# Substitutions in an antibody Fv designed against a fibronectin type III domain-containing protein

The target was a fibronectin type III domain-containing protein from Microbacteriaceae.

Target sequence: MGLTAETGGGSGEVLLRWTQNPEPDVVSYIVLRATTPGGSLTQIGTVSRLEVTQFQYVPFVDSQATVAYYRVRAVDSAGQEGPKSTEVCGAAPGFSC

Starting Fv, with heavy (HC) and light (LC) chains each numbered sequentially: VH: EVQLQQSGAELVKPGASVKLSCTASGFLIRFYSMHWVKQRPEKGLEWIGRIFPNQNLIKYDPKFQDKATITADTSSNTAYLQLSSLTSEDTAVYYCAGKVRDALDYWGQGTTLTVSS VL: DIQMTQSPASLSASVGETVTITCRASGNIKKDLAWYQQKQGKSPQLLVYNADNLEDGVPSRFSGSGSGTQYSLKINSLQPEDFGSYYCQHVFDYPWTFGGGTKLEIK

Folding the sequences together gives this model.
């Protein structure tokens, strides 16, 4: 998936991006967050599959962050959840991983 | 080729409202943030705000929060700026811009708004 | 809110000269700074992002530098097509304020 996290455009924001799966059976993504490395994950949102090509990034903004640890998992048309991505640390403006 | 096509010039009376549009081609706005910028000849460039259409997340400069309403329609690939209670201070060129990387990479041609009695 | 102070407000220089335009931020913006060129009657165009990264297609005679609160745009060997207005903008936190601009005139 290639999950990355960047500082967002302002206070409390982390911008996540990942490469959309090429398989048409993937219909959405679950965004997960922990407050500590390797910590307990909370779902903070979902993103529907975008109708664009596999070479574009899927964006998601976490607007309630300082420093956080993220994973993403794909959901297929049968409702099955794929494996979690590797963990990525993201930090809002004024914070550091 | 990426293009941001803005709606045409507007001449309006004080107290009215206007809605400006910005239609993208060559990319889908739901992947990026769309920004609005005001320019008056003696005041330079002023950032009004932005929308992240994929999540409908909107931010304004506080100076514009009671003046401007930013919306987007991802099905028509169009961002909008509505300006209310117009005064002569709103006479300006208004740009839309797209943030693709780490700055405002693509700009529309600008829409001239003239508020005159 | 972080405010950007840009100087000089106007500048005249000859073709072939080197000029420097500066921006000062009222707080640390950690290189989250862009430079734009605007020719008369046209929309702004991105020149530099992240303080020192040149946008694709921008001539190498342009360079950005700086960190913390102080940033510069340098134009080596001015060409006739470089006249116009230049603006810095921070993109560190909302609102994303611009500098006041520099009008560059060339003979």
């Amino acid at each position: 998936m290639g999950l990355t996290a960047e500082t967002g455009g302002g206070s409390g924001e982390v911008l996540l991006r990942w490469t959309q799966n090429p398989e048409p059976d993937v219909v959405s993504y679950i965004v997960l967050r922990a407050t500590t490395p390797g910590g307990s994950l909370t779902q903070i949102g979902t993103v529907s599959r975008l109708e664009v090509t596999q070479f574009q990034y899927v964006p998601f903004v976490d607007s309630q962050a300082t420093v956080a640890y993220y994973r993403v998992r794909a959901v297929d048309s049968a409702g099955q959840e794929g494996p979690k991505s590797t963990e990525v640390c993201g930090a809002a403006p004024g914070f550091s991983c | 080729e990426v293009q941001l096509q803005q709606s045409g010039a507007e001449l309006v009376k004080p107290g009215a409202s206007v809605k400006l549009s910005c239609t993208a081609s060559g990319f889908l706005i739901r992947f990026y943030s769309m920004h609005w910028v005001k320019q008056r000849p003696e005041k330079g460039l002023e950032w009004i705000g932005r929308i992240f259409p994929n999540q409908n997340l909107i931010k304004y400069d506080p100076k514009f929060q009671d003046k401007a309403t930013i919306t987007a329609d991802t099905s028509s690939n169009t961002a909008y700026l509505q300006l209310s209670s117009l005064t002569s201070e709103d006479t300006a060129v208004y740009y839309c811009a797209g943030k693709v990387r780490d700055a405002l990479d693509y700009w529309g041609q600008g829409t001239t708004l003239t508020v005159s009695s | 809110d972080i405010q950007m102070t840009q100087s000089p407000a106007s500048l005249s220089a000859s073709v072939g000269e080197t000029v420097t335009i500066t921006c000062r931020a009222s707080g640390n913006i950690k290189k989250d700074l862009a430079w734009y060129q605007q020719k008369q009657g046209k929309s702004p165009q991105l020149l530099v992002y992240n303080a020192d990264n040149l946008e694709d297609g921008v001539p190498s005679r342009f360079s950005g530098s700086g960190s913390g609160t102080q940033y510069s745009l340098k134009i080596n060997s001015l060409q006739p097509e470089d006249f116009g207005s230049y603006y810095c903008q921070h993109v560190f936190d909302y609102p994303w304020t611009f500098g006041g601009g520099t009008k560059l005139e060339i003979k």

All structures and effects on binding described here were computed, and none was measured.

## LC D93S

LC Asp93, in CDR-L3, lay against target Gly10 and Ser11 and hydrogen-bonded to the latter's backbone and side chain. Substituting serine was predicted to impair binding severely. No reliable complex emerged, suggesting that this target loop needed the reach or charge of the carboxylate. The starting design remained the current lead.

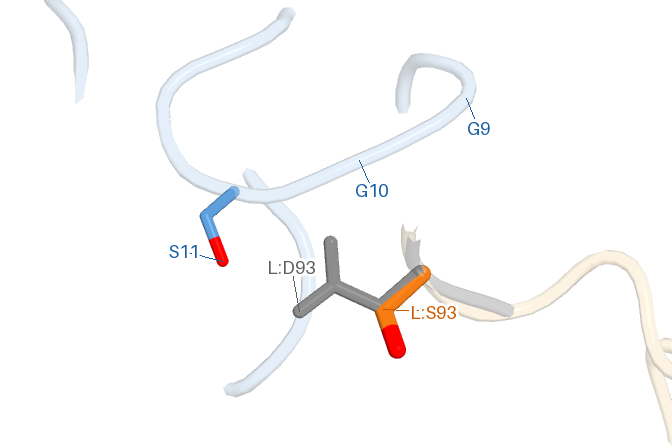
LC D93S overlaid on the starting pose near target Gly9, Gly10 and Ser11, with old side chains gray, new ones orange and target residues blue throughout the close-ups. Throughout, dashed lines are the polar contacts of just the one model drawn; the text goes by what most predictions agree on, which may be fewer bonds.

## HC F52R, L57A and V100L

In CDR-H2, HC Phe52 covered target Pro59 and Val61, and HC Leu57 also met Val61; HC Val100 grazed target Arg17. This candidate was predicted to bind far worse and was discarded. Its placement was uncertain, but adding charge and removing bulk at a nonpolar patch were plausible causes.

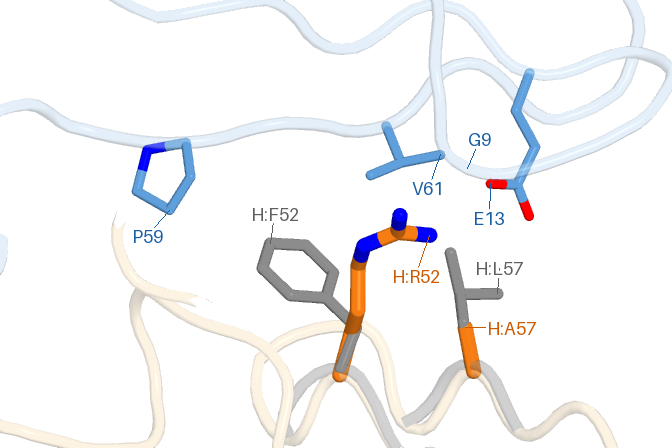
HC F52R and L57A overlaid on the starting pose, with target Pro59 and Val61.

## HC R30L, R50Y and F52L

HC Arg30 brushed target Arg49, Leu50, Glu51 and Pro59, HC Arg50 formed a salt bridge with target Glu13, and HC Phe52 covered Pro59 and Val61. Predicted binding was greatly reduced, and the current lead stood. Without a dependable model, the likely costs of losing the salt bridge and the aromatic ring could not be separated.

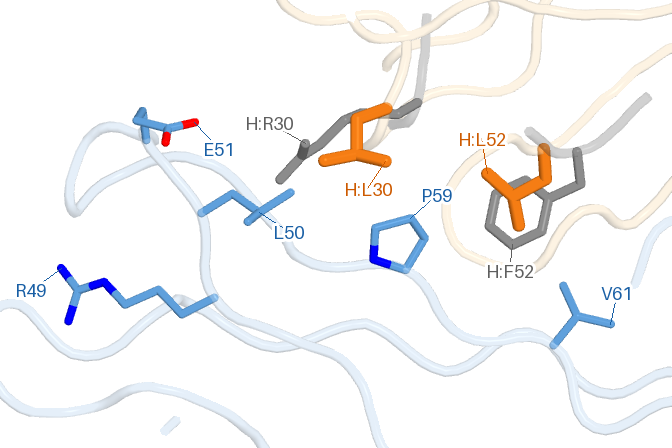
HC F52L and R30L with target Arg49, Leu50, Glu51, Pro59 and Val61.

## HC F31W and F52M with LC F92L

Each substitution replaced a phenylalanine: HC Phe31 touched target Leu50, Val52 and Gln56, HC Phe52 touched Pro59 and Val61, and LC Phe92 touched Pro93. Together they were predicted to diminish binding sharply and were dropped. No credible pose was found. All the replacements were hydrophobic, so shape probably mattered somewhere among these sites.

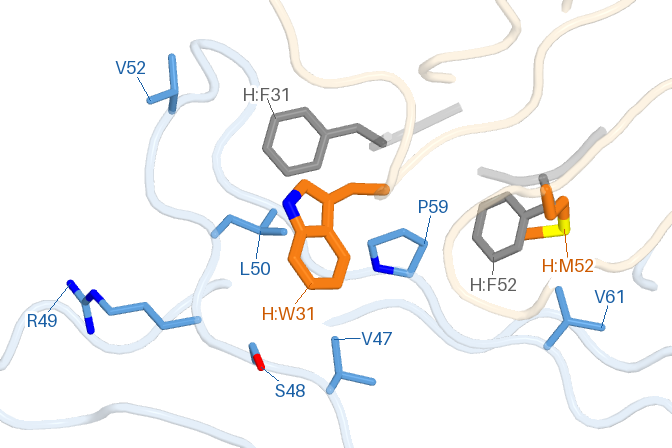
HC F31W and F52M with target Leu50, Val52, Pro59 and Val61.

## HC F31L

HC Phe31, in CDR-H1, rested against target Leu50, Val52 and Gln56. Leucine here was predicted to improve binding, and the candidate became the current lead. It kept Leu50 and Gln56 but exchanged Val52 for Pro59. The smaller, branched side chain may have settled more easily between these residues.

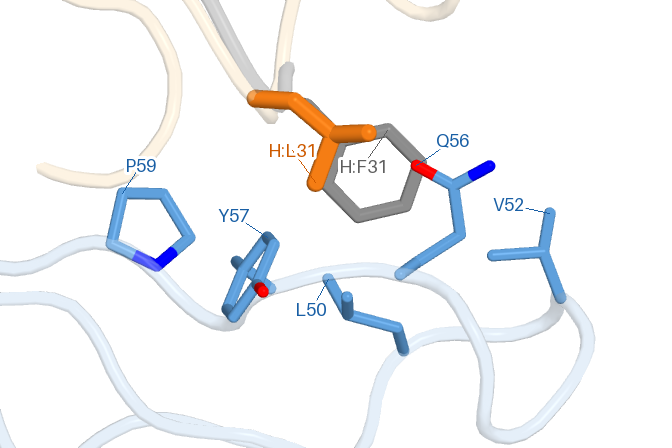
HC F31L with target Leu50, Val52, Gln56 and Pro59.

## HC R30P and L31R with LC F92Y

In the current lead, HC Arg30 hydrogen-bonded to the backbone of target Ser48 and Arg49, touched Leu50 and paired with Glu51. HC Leu31 met Leu50, Gln56 and Pro59, while LC Phe92 met Pro93. The candidate was predicted to bind worse and was set aside.

HC Arg31 hydrogen-bonded to target Gln20 and lay along Leu50, Val58 and Pro59, and LC Tyr92 added a bond to the Gly94 backbone. HC Pro30, however, only skimmed Leu50. Losing the polar contacts of HC Arg30, or placing charge among nonpolar residues, may have outweighed the gains.

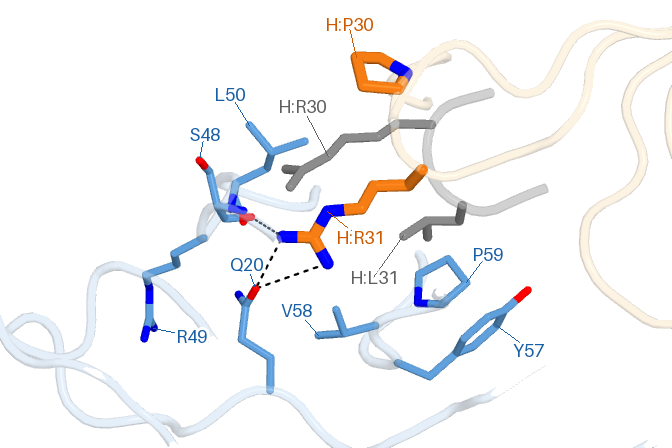
HC L31R and R30P with target Gln20, Ser48, Arg49, Leu50 and Pro59.

## LC K30Y and D32Y

In CDR-L1, LC Lys30 scarcely reached target Gly94, and LC Asp32 had no persistent partner. The tyrosine pair was predicted to boost binding and was carried forward. LC Tyr30 lay against Gly94, while LC Tyr32 both touched and hydrogen-bonded to target Thr7. LC Phe92 also gained Gly94. Broad rings probably suited these small target residues, although neither substitution was tested alone.

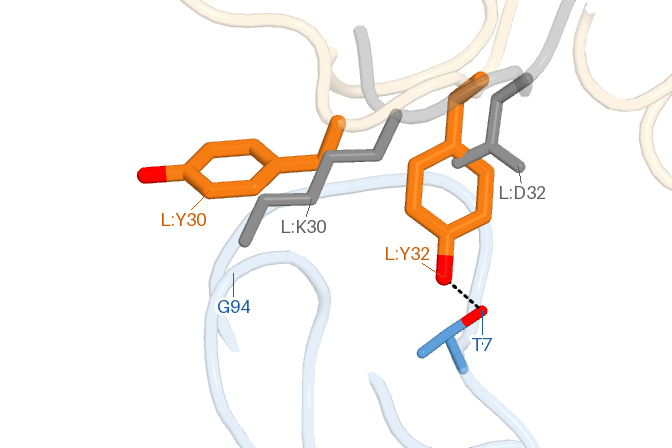
LC D32Y and K30Y with target Thr7 and Gly94.

## HC N54L with LC V91L

HC Asn54 touched target Pro59 and hydrogen-bonded to its backbone, whereas LC Val91 only grazed target Gly9. Predicted binding was reduced, so the current lead was retained. HC Leu54 still met Pro59 but could not form the bond, and LC Leu91 had no steady contact. HC Arg30 also released target Ser48, Arg49 and Leu50. Either substitution could have been responsible.

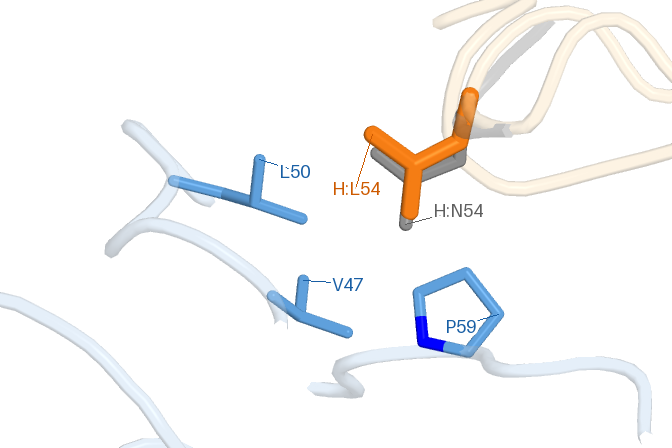
HC N54L with target Val47, Leu50 and Pro59.

## HC R30Y and R50K with LC Y30F

HC Arg30 engaged target Ser48 to Leu50, HC Arg50 paired with target Glu13, and LC Tyr30 covered target Gly94. These substitutions were predicted to impair binding and were not kept. LC Phe30 preserved its contact, but HC Tyr30 retained only Leu50, and HC Lys50 lost Glu13 despite its positive charge. That salt bridge may have required arginine's longer reach.

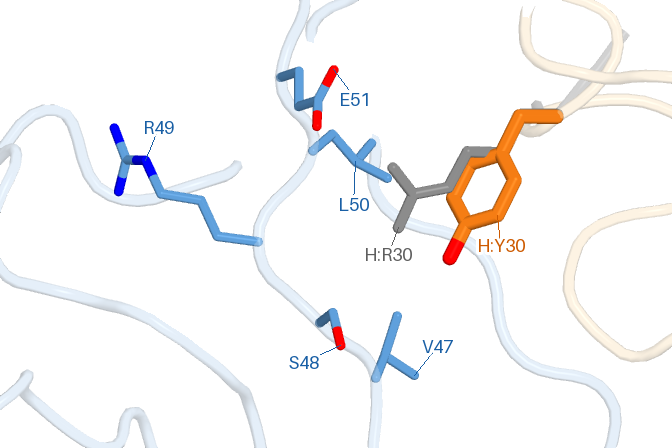
HC R30Y with target Ser48, Arg49 and Leu50.

## LC V91L

This candidate isolated the substitution of LC Val91, which had only marginal contact with target Gly9. It was predicted to bind worse than the current lead and was rejected. Leucine reached Gly9 no better, while LC Tyr32 lost its hydrogen bond to target Thr7 and LC Asp93 its close fit against Gly10 and Ser11. The extra bulk probably disturbed neighboring loops, which could also explain the result when paired with HC N54L.

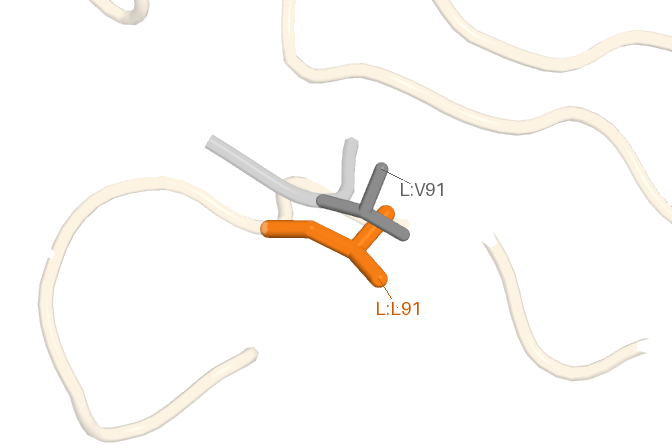
LC V91L, with no target residue near enough to be drawn.

## HC Q55M with LC D93F and Y94S

HC Gln55 lay against target Phe60 and Val61, hydrogen-bonding to the Val61 backbone. LC Asp93 held target Gly10 and Ser11, and LC Tyr94 covered Gly9, Gly10 and Glu13, hydrogen-bonding to the last. A large fall in binding was predicted, leaving the current lead in place. The complex could not be modelled reliably, perhaps because hydrogen-bonding groups had been removed or shortened on both chains at once.

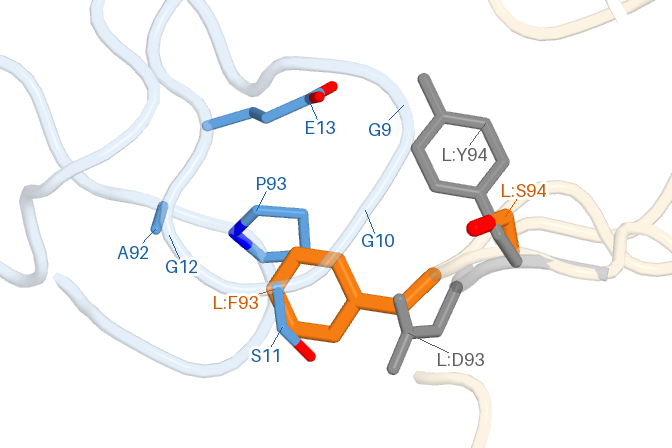
LC D93F and Y94S overlaid on the current lead's pose, with target Gly9, Gly10, Ser11 and Glu13.

## HC F52V

Here HC Phe52, which covered target Pro59 and Val61, was changed alone. Valine was predicted to diminish binding and was not adopted. It made no lasting contact, and the pose shifted. CDR-H1 found new partners, including target Val47 and Phe55, but HC Asn54 lost its bond to Pro59. Valine was probably too short to stand in for the ring, whose importance would also fit the earlier candidates that replaced it.

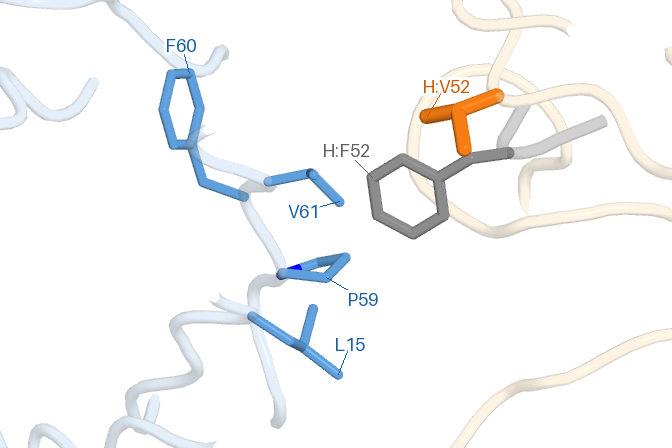
HC F52V with target Leu15, Pro59, Phe60 and Val61.

## HC R30L

HC Arg30 hydrogen-bonded to the backbone of target Ser48 and Arg49 and touched Leu50. With leucine, predicted binding was essentially unchanged, and the current lead was kept. HC Leu30 met Leu50, which HC Leu31 no longer touched, and the hydrogen bonds disappeared. Those bonds therefore seemed to contribute little net benefit.

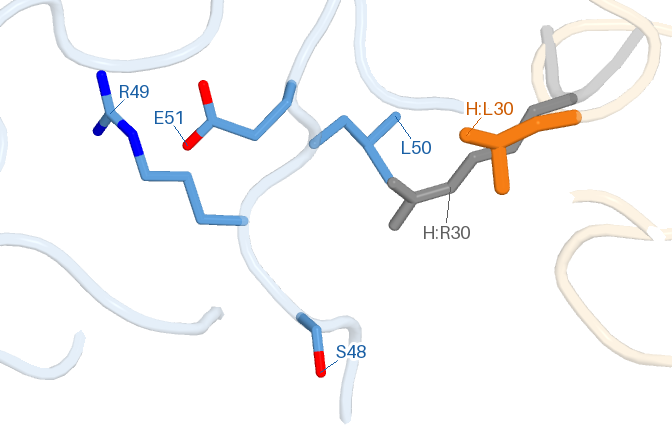
HC R30L with target Ser48, Arg49, Leu50 and Glu51.

## HC R30Y

The same arginine, beside target Ser48 to Leu50, was next replaced with tyrosine alone. This was predicted to impair binding, so arginine stayed. The ring reached target Leu50, Phe55 and Pro59, but HC Leu31 lost Leu50, LC Tyr32 its bond to Thr7, and LC Asp93 its contact with Gly10. Since leucine was tolerated, the likelier cause was the ring unsettling the wider interface.

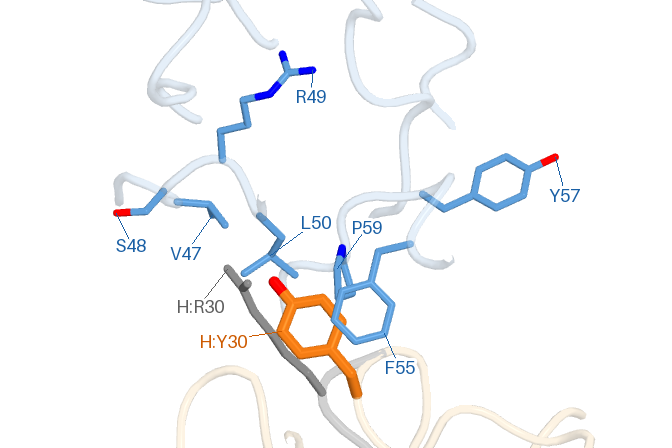
HC R30Y with target Leu50, Phe55 and Pro59.

## HC S33F, N54L and D102H

HC Ser33 had no stable target contact, HC Asn54 touched and hydrogen-bonded to target Pro59, and HC Asp102 sat near the like charge of target Glu6. The combination was predicted to improve binding and became the current lead.

HC Phe33 reached target Val61, HC Leu54 stayed against Pro59, and HC His102 lightly touched Glu6, Thr7 and Gly8. HC Arg30 again released Ser48 to Leu50. Fuller nonpolar coverage and relief of charge repulsion plausibly outweighed the lost bonds, but no single substitution could be credited.

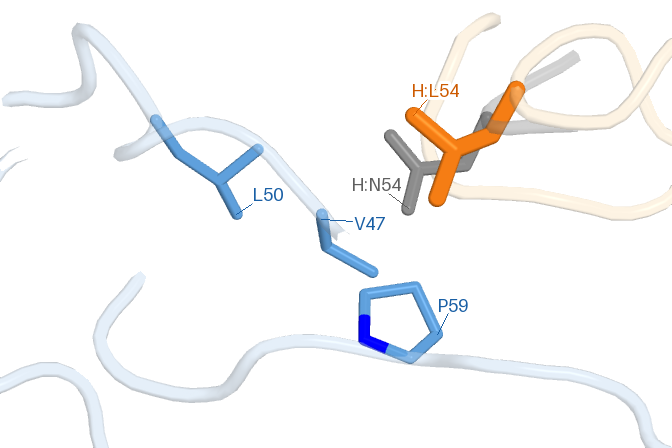
HC N54L with target Val47, Leu50 and Pro59.

## The resulting design and the target's preferences

The best design carried HC F31L, S33F, N54L and D102H with LC K30Y and D32Y. It was predicted to bind far better than the starting Fv, with a confidently modelled interface.

Final sequence: VH: EVQLQQSGAELVKPGASVKLSCTASGFLIRLYFMHWVKQRPEKGLEWIGRIFPLQNLIKYDPKFQDKATITADTSSNTAYLQLSSLTSEDTAVYYCAGKVRHALDYWGQGTTLTVSS VL: DIQMTQSPASLSASVGETVTITCRASGNIYKYLAWYQQKQGKSPQLLVYNADNLEDGVPSRFSGSGSGTQYSLKINSLQPEDFGSYYCQHVFDYPWTFGGGTKLEIK

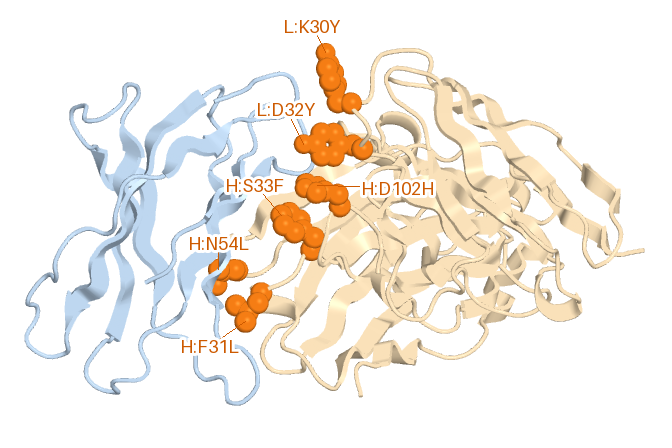
The final complex, with the target pale blue, the binder pale orange and side chains differing from the start as orange spheres.

The predictions favored nonpolar coverage of target Leu50, Pro59 and Val61, with leucine at HC 31 and phenylalanine at HC 52. HC Phe33, Leu54 and Leu57 surrounded this patch, and HC Gln55 bonded to its backbone, though their individual contributions were not isolated.

Around target Thr7 to Glu13, the favored designs combined rings with polar groups: LC Asp93 for Ser11, LC Tyr32 for Thr7, LC Trp96 for Gly9, and LC Tyr94 with HC Arg50 for Glu13. Aromatic residues at LC 30 and 92 suited the loop at target Pro93 and Gly94.

The predictions argued against shrinking HC Phe52 or LC Asp93, enlarging LC Val91, and placing tyrosine at HC 30. More tentatively, because these changes came only in combinations, they favored keeping arginine at HC 50 and avoiding an acidic residue at HC 102, beside target Glu6.